# Fitting a minibinder to a restriction-modification specificity domain

A glycine in one of the target's loops offers a binder little more than bare backbone, within a site that also presents hydrophobic side chains and charged residues. The target is a type I restriction modification DNA specificity domain-containing protein from Bacillota, possibly just one domain of it.

Target sequence: MALCIIKSVMELGLQFVLTPERYNPKRRMDISDDDGVLLSDIISLSDNTITMKNASGVECYQINTSDAMGGYLKIPQQKVILNSNKKILQQGDVIISRLRPYLRQVAYVDIEKKDGLLVASTEFYVMRSRNNKSIAFLVPFLLSDVVQNVFVNSVEGSQHPRFKEDDLLNLVVPRSIFDARDSISKKIVNAIQNYRIYENGIIEETSQVNAIFSQQKK

The starting minibinder, 68 residues long: SDEEDTLVFLDKNDDGKVSLALVLAKKEKTARRVARRLLKAFEEAGEEFEFSVVKAGLHWLAQFKRLN

This is the structural model for those sequences.
């Protein structure tokens, strides 16, 4: 589903565009949720797509499916020219690749890039909180054996198995998990931050050692 | 026109607060002009933002950040 892409400032009138409600297919089902909360009531799927047709030549940080690593998002160091249609990411999003769900290509977008756009493959479903509460708790939920089994049983195609939007949106978050979501989210954010500290520390010290060796080669 | 080629991405949370705001334009002047108009609209709606403008290849990107 495409969100509003606006070509002309004058057509906007500088008013806010109401898009999520009108473009969230099957956002609400007539079901009892005494056992939990429907995922589509917690998040909306963002489809803010930058295209080769409307943004040829733009540079951005581009996320491929392999950059989503079981909760962690590996962010490229360099912007590159847009090479295909991409979905715009924001800090606080949770992303999951619809392709080959057993690869567990799930990530929480913990970083804001202030010097450029962060965009992702259209293979991702981009989950955005319907309010200001963190949705990072969805990382372990989506990686759980129960949810992974749902995706395995939902995929179509043997070579490029994909699950559909409805397979995601119709998931039910058990009440006990939903009630604990702030605690779980805090722990996930902290784990991701600690991993970045570890990774950056090794990269920085390795770079310093390489510089020393380069000086010795003179 | 240059304004016809300008892209504005706007989105809102269920609580009505802006969740995404950015501008892509082919010229820096256009990106800044559109961003200033959006900033003014946000202020009139009681939403506090700032924006920064950077070059992004053949485009200029204005990104909005919420202030508290």
């Amino acid at each position: 589903m495409a969100l509003c892409i606006i070509k002309s400032v004058m057509e906007l009138g500088l008013q806010f565009v109401l898009t999520p409600e009108r473009y969230n297919p099957k956002r609400r089902m007539d079901i009892s949720d005494d056992d939990g909360v429907l995922l589509s009531d917690i998040i909306s799927l963002s489809d803010n797509t930058i295209t080769m047709k409307n943004a040829s030549g733009v540079e951005c940080y581009q996320i491929n499916t392999s950059d989503a690593m079981g909760g962690y998002l590996k962010i490229p160091q360099q912007k590159v020219i847009l090479n295909s249609n991409k979905k715009i990411l924001q800090q606080g999003d949770v992303i999951i690749s619809r392709l080959r769900p057993y690869l567990r290509q799930v990530a929480y977008v913990d970083i804001e890039k202030k010097d450029g756009l962060l965009v992702a493959s259209t293979e991702f479903y981009v989950m955005r909180s319907r309010n200001n509460k963190s949705i990072a708790f969805l990382v372990p939920f989506l990686l759980s054996d129960v949810v992974q089994n749902v995706f395995v049983n939902s995929v179509e195609g043997s070579q490029h198995p994909r699950f559909k939007e409805d397979d995601l949106l119709n998931l039910v978050v058990p009440r006990s998990i939903f009630d604990a979501r702030d605690s779980i989210s805090k722990k996930i954010v902290n784990a991701i931050q600690n991993y970045r500290i570890y990774e950056n520390g090794i990269i920085e010290e390795t770079s310093q050692v390489n510089a020393i060796f380069s000086q010795q080669k003179k | 026109s240059d304004e016809e080629d300008t892209l504005v991405f706007l989105d809102k949370n269920d609580d009505g607060k802006v969740s995404l705001a950015l501008v892509l334009a082919k010229k820096e002047k256009t990106a800044r002009r559109v961003a200033r108009r959006l900033l003014k609209a946000f202020e009139e709606a009681g939403e506090e933002f700032e924006f920064s403008v950077v070059k992004a290849g053949l485009h200029w990107l204005a990104q909005f950040k919420r202030l508290n």

All structures and outcomes here are computational predictions, and none comes from an assay. Each round alters the best design so far, and its changes are carried forward only if predicted binding improves.

## Around the target's glycine loop

In round 1, the L58A variant is predicted to bind about as well as the starting design, which is retained. Binder position 58 lies in a loop, resting against target G57 and forming a backbone-to-backbone hydrogen bond with it. Alanine keeps both interactions despite a shift in pose, suggesting that the leucine side chain contributes little.

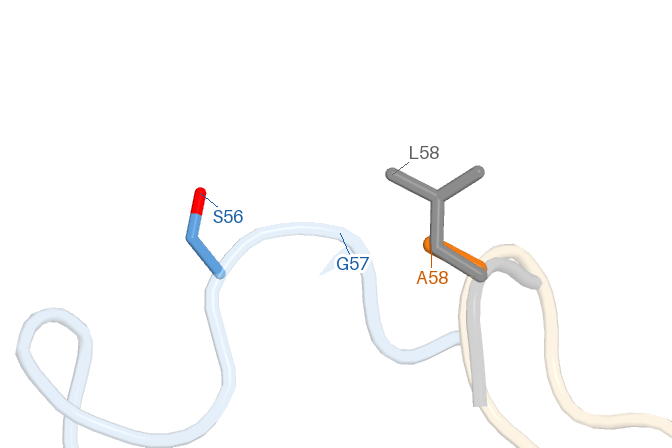
L58A near target S56 and G57, with the old side chain in gray, the new one in orange and target residues in blue. Here and below, any dashes link polar atoms that lie close in one sampled model; a bond that most other predictions lack is treated as absent in the text.

With H59V, in round 2, predicted binding comes out weaker, and histidine stays. From the binder's fourth strand, H59 touches target A55 and V58. Valine reaches only V58, and binder L22 also loses contact with target L117. A short, branched side chain probably covers too little of this surface.

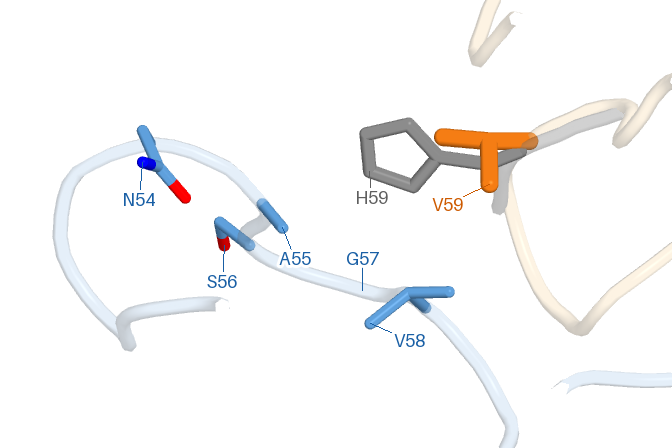
H59V beside target residues N54 to V58.

## The first strand and the loops

In the presence of F9M/G57N, in round 3, predicted binding appears greatly diminished, and the pair is discarded. F9, on the binder's first strand, lies against target N48, T49 and I88, while binder G57 only grazes target G57 and E59. The variant cannot be placed reliably on the target. Losing the flat ring or the flexible glycine could each be responsible.

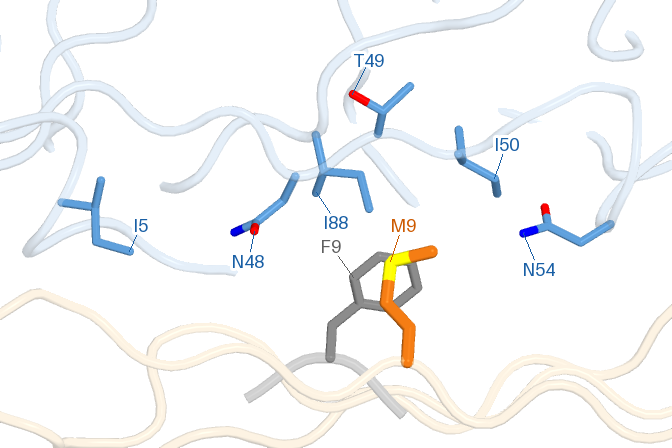
F9M with target I5, N48, T49, I50, N54 and I88.

Consider D14Y, in round 4, which tends to worsen modelled binding and is not kept. The binder's loop aspartate forms salt bridges with target R27 and R130, and also rests against R130 and hydrogen bonds to its backbone. Tyrosine merely brushes target E21 and R130. Removing a negative charge from beside the arginines is a likely cause.

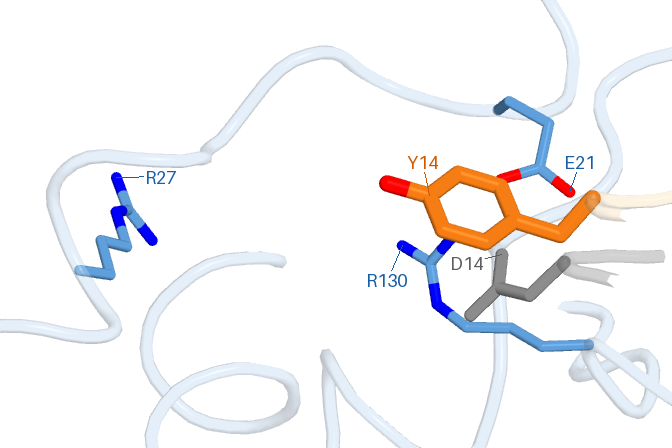
D14Y with target E21, R27 and R130.

According to the structural model, E3P/F9R/V54A, in round 5, sharply decreases binding and is dropped. Binder E3 is a loop residue with only marginal contact, V54 on the third strand touches target D115, and F9 covers the patch around target I88. No dependable pose emerges. A charged arginine plausibly suits that patch poorly, but its effect cannot be separated from the other changes.

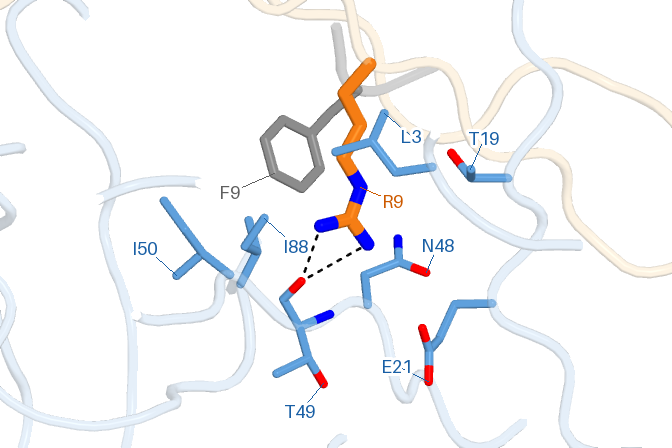
F9R with target L3, T19, E21, N48, T49, I50 and I88.

With G57F applied, in round 6, binding is presumably much reduced, as the model finds no convincing placement, and glycine remains. The faint contacts of binder G57 do not explain so large a loss. Its loop may need glycine's backbone freedom or lack room for a side chain, either of which could also account for round 3.

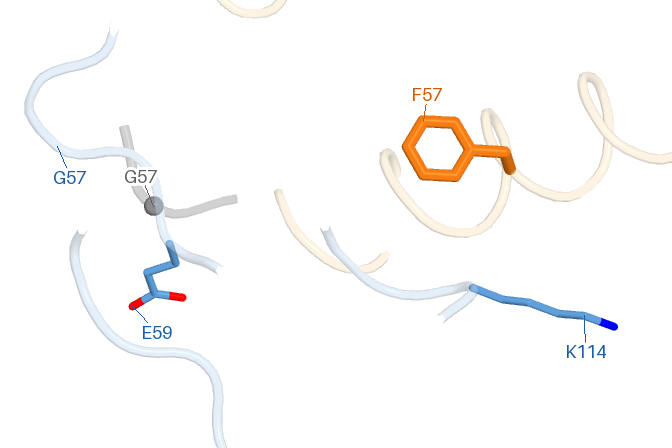
G57F laid onto the earlier design's pose, with target G57, E59 and K114.

## The target's nonpolar surfaces

For the H59F variant of round 7, the interface is predicted to bind better, making this the best design so far. Phenylalanine keeps histidine's contacts with target A55 and V58 and adds target G57 as the pose adjusts. Together with the valine result, this suggests that the loop favors a broad, nonpolar ring, which can lie close to a glycine backbone.

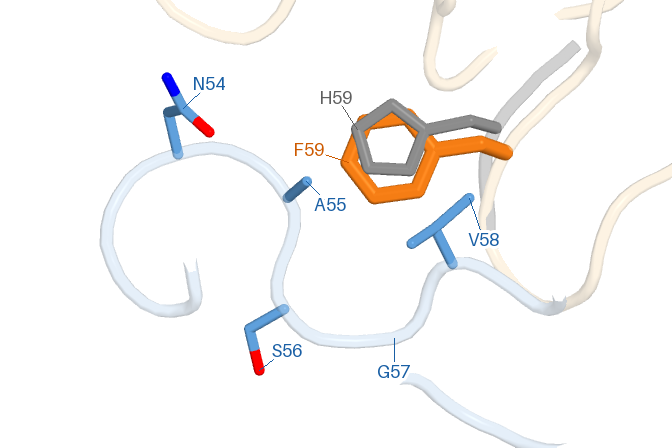
H59F beside target residues N54 to V58.

With L22V/A56S, in round 8, computed binding comes out stronger than for the H59F design, and both changes are carried forward. The pose shifts, and position 22 on the binder's second strand trades contact with target I88 for target L117. On the third strand, serine keeps alanine's backbone hydrogen bond to target E59. Valine may fit the hydrophobic surface better, but neither change is tested alone.

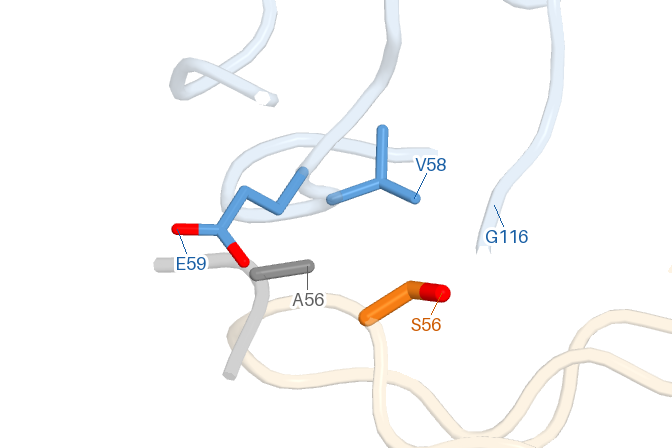
A56S with target V58, E59 and G116.

## The first and second strands

In the presence of K12Y, in round 9, predicted binding appears severely diminished, so lysine is retained. Binder K12, on the first strand, scarcely reaches target T19, yet the tyrosine variant has no trustworthy pose. The contacts leave this loss unexplained.

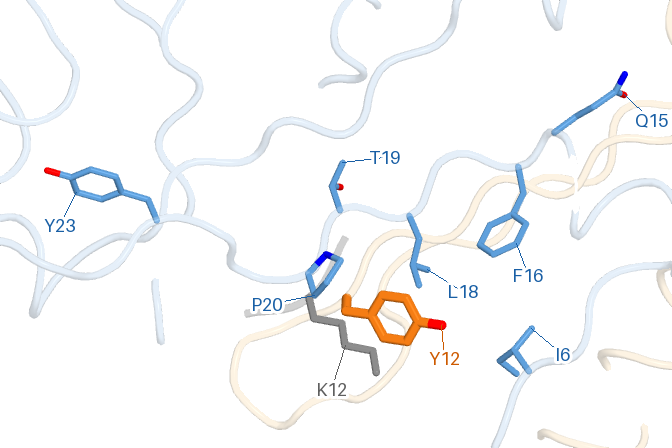
K12Y with target I6, Q15, F16, L18, T19, P20 and Y23.

Consider L20F, in round 10, which tends to improve predicted binding and joins the best design so far. On the second strand, leucine touches target N48 and Q90, whereas phenylalanine touches I88 and Q90. Elsewhere, binder D11 gains a salt bridge with target R128, D14 gains a backbone hydrogen bond with target R130, and Q63 moves a hydrogen bond from the backbone of target G116 to that of K114. The larger ring may both cover hydrophobic I88 and seat the neighboring polar groups better.

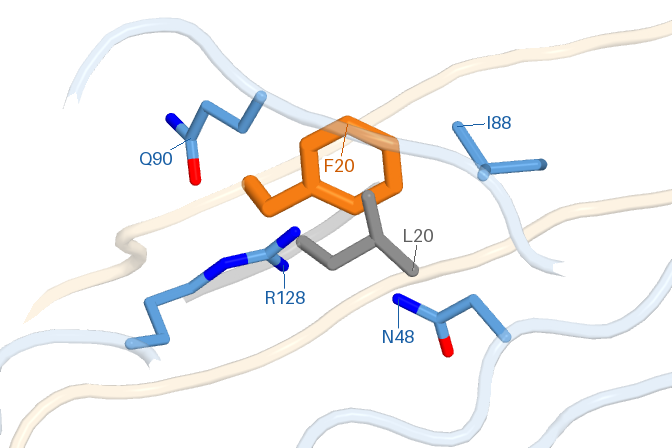
L20F with target N48, I88, Q90 and R128.

According to the structural model, V22I, in round 11, leaves binding essentially unaffected, and valine stays. Both side chains rest on target L117, although the pose moves. Isoleucine's extra carbon seems to be accommodated without adding anything useful.

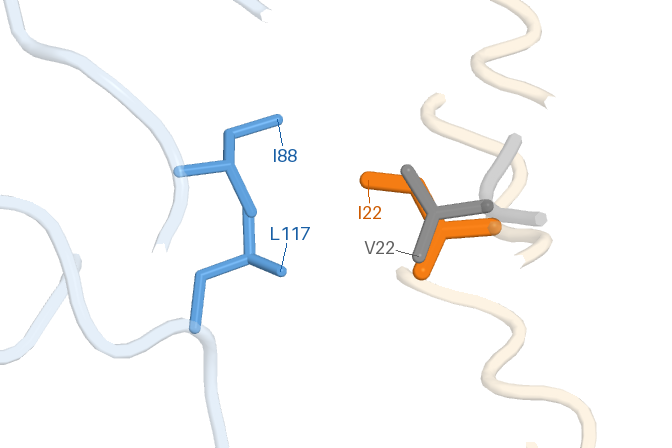
V22I with target I88 and L117.

With L7G applied, in round 12, binding is expected to fall steeply, and the change is rejected. L7, on the binder's first strand, leans against target N54, while glycine makes no lasting contact. The pose shifts: binder F9 loses target T49 and I50, and L24 exchanges target L117 for I50. A new hydrogen bond from binder D11 to target S46 does not compensate. Leucine probably helps hold the strand in position, and glycine also tends to destabilize strands.

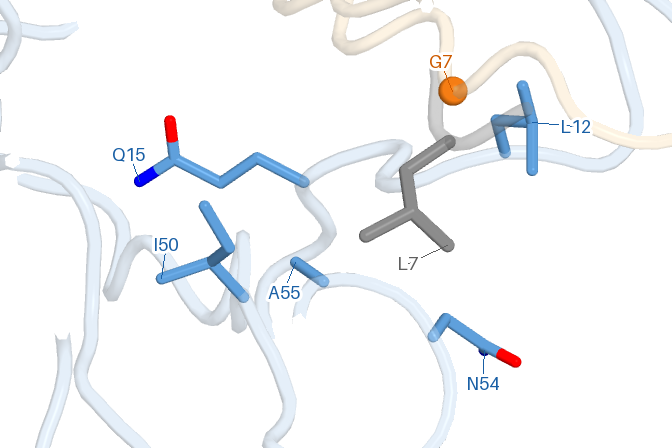
L7G with target L12, Q15, I50, N54 and A55.

For the F20N/L58Q variant of round 13, the interface is predicted to bind far worse, and neither change is kept. Asparagine retains contact with target Q90 but loses I88, and binder D11 picks up a hydrogen bond to target S46. Glutamine preserves the interactions of position 58 with target G57. The loss of hydrophobic cover at position 20 is therefore the likelier cause, though it is not isolated.

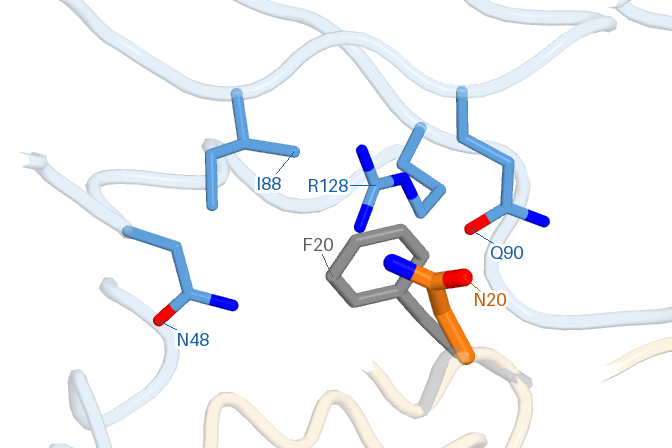
F20N with target N48, I88, Q90 and R128.

## The interface loops and their surroundings

With E3H/L58M/F59D, in round 14, predicted binding comes out much weaker, and the set is discarded. Binder E3 has no persistent contact beforehand, L58 meets target G57, and F59 covers target A55, G57 and V58. The variant cannot be positioned with any certainty. A small, charged aspartate facing that nonpolar surface is the main suspect, although the other changes may contribute.

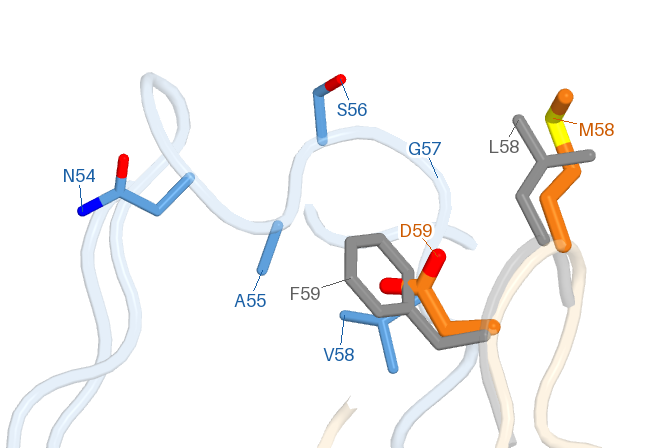
F59D and L58M beside target residues N54 to V58.

In the presence of L38Y/L39A/L58K, in round 15, modelled binding appears enhanced, and all three enter the best design so far. Binder positions 38 and 39 lie in the helix and make no stable target contact before or after. Lysine keeps leucine's interactions with target G57, while binder Q63 moves its hydrogen bond from the backbone of target K114 back to G116. These contacts do not explain the gain, and no single change can be credited.

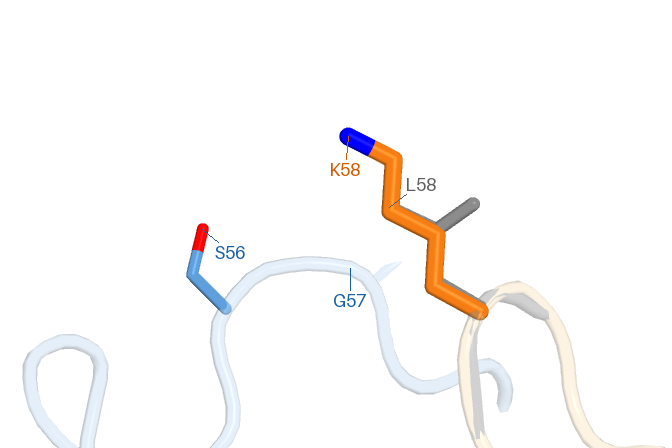
L58K with target S56 and G57.

Consider N13Q, in round 16, which tends to leave predicted binding alone and is not adopted. In this binder loop, both amides rest against target R130 and N131 and hydrogen bond to N132. Glutamine adds a hydrogen bond to the backbone of N131, but an exposed bond of this kind may do little more than replace one with water.

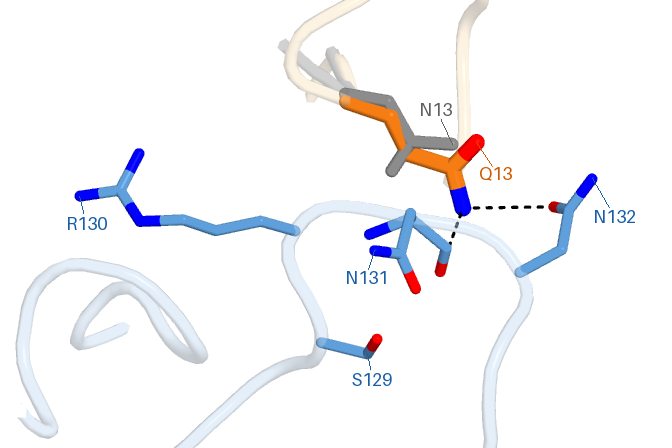
N13Q with target S129, R130, N131 and N132.

According to the structural model, F20G/K58R, in round 17, decreases binding, and the pair is set aside. Binder F20 now spans target N48, I88 and Q90, whereas glycine makes only glancing contact with Q90. Arginine preserves lysine's interactions with target G57. As in round 13, removing the ring is the more plausible cause, though a second change accompanies it.

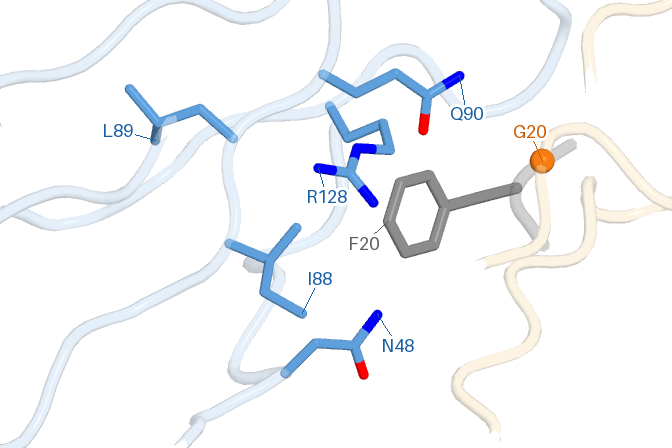
F20G with target N48, I88, L89, Q90 and R128.

## The assembled interface

The best design overall comes from round 15 and carries L20F/L22V/L38Y/L39A/A56S/L58K/H59F. It is predicted to bind far better than the starting design, and its interface is modelled with confidence.

Final sequence: SDEEDTLVFLDKNDDGKVSFAVVLAKKEKTARRVARRYAKAFEEAGEEFEFSVVKSGKFWLAQFKRLN

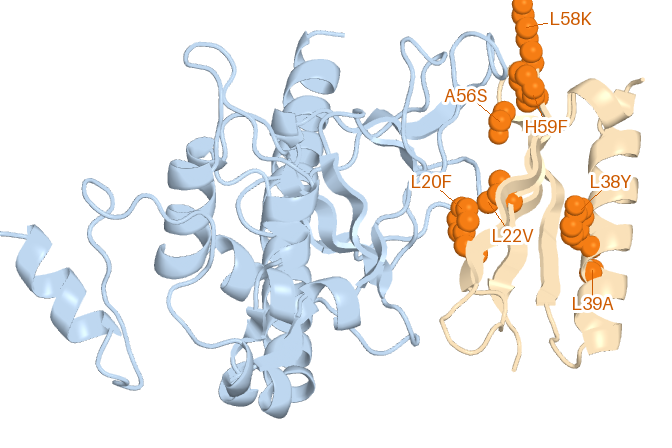
The final complex, with the target in pale blue, the binder in pale orange and side chains that differ from the start as orange spheres.

The predictions favor a binder that covers the target's nonpolar surfaces with aromatic rings: F9 and F20 around target I88, and F59 across target A55, G57 and V58. Binder L7 supports the first strand beside target N54. Valine or isoleucine serves at position 22 against target L117, which binder L24 and L61 also touch.

Around these contacts, the modelled interface pairs opposite charges: binder D11 with target R128, D14 with target R130, and K65 with target E112. Either asparagine or glutamine suits binder position 13 beside target N132. Binder positions 56 and 58 hydrogen bond through their backbones to target E59 and G57, and position 58 appears tolerant of different side chains.

The predictions disfavor glycine at binder position 7, valine at 59, tyrosine at 12 or 14, and phenylalanine in place of the binder's G57. They also argue against giving up the rings at 9, 20 and 59 for small, flexible or charged side chains, although much of that evidence comes from combined changes.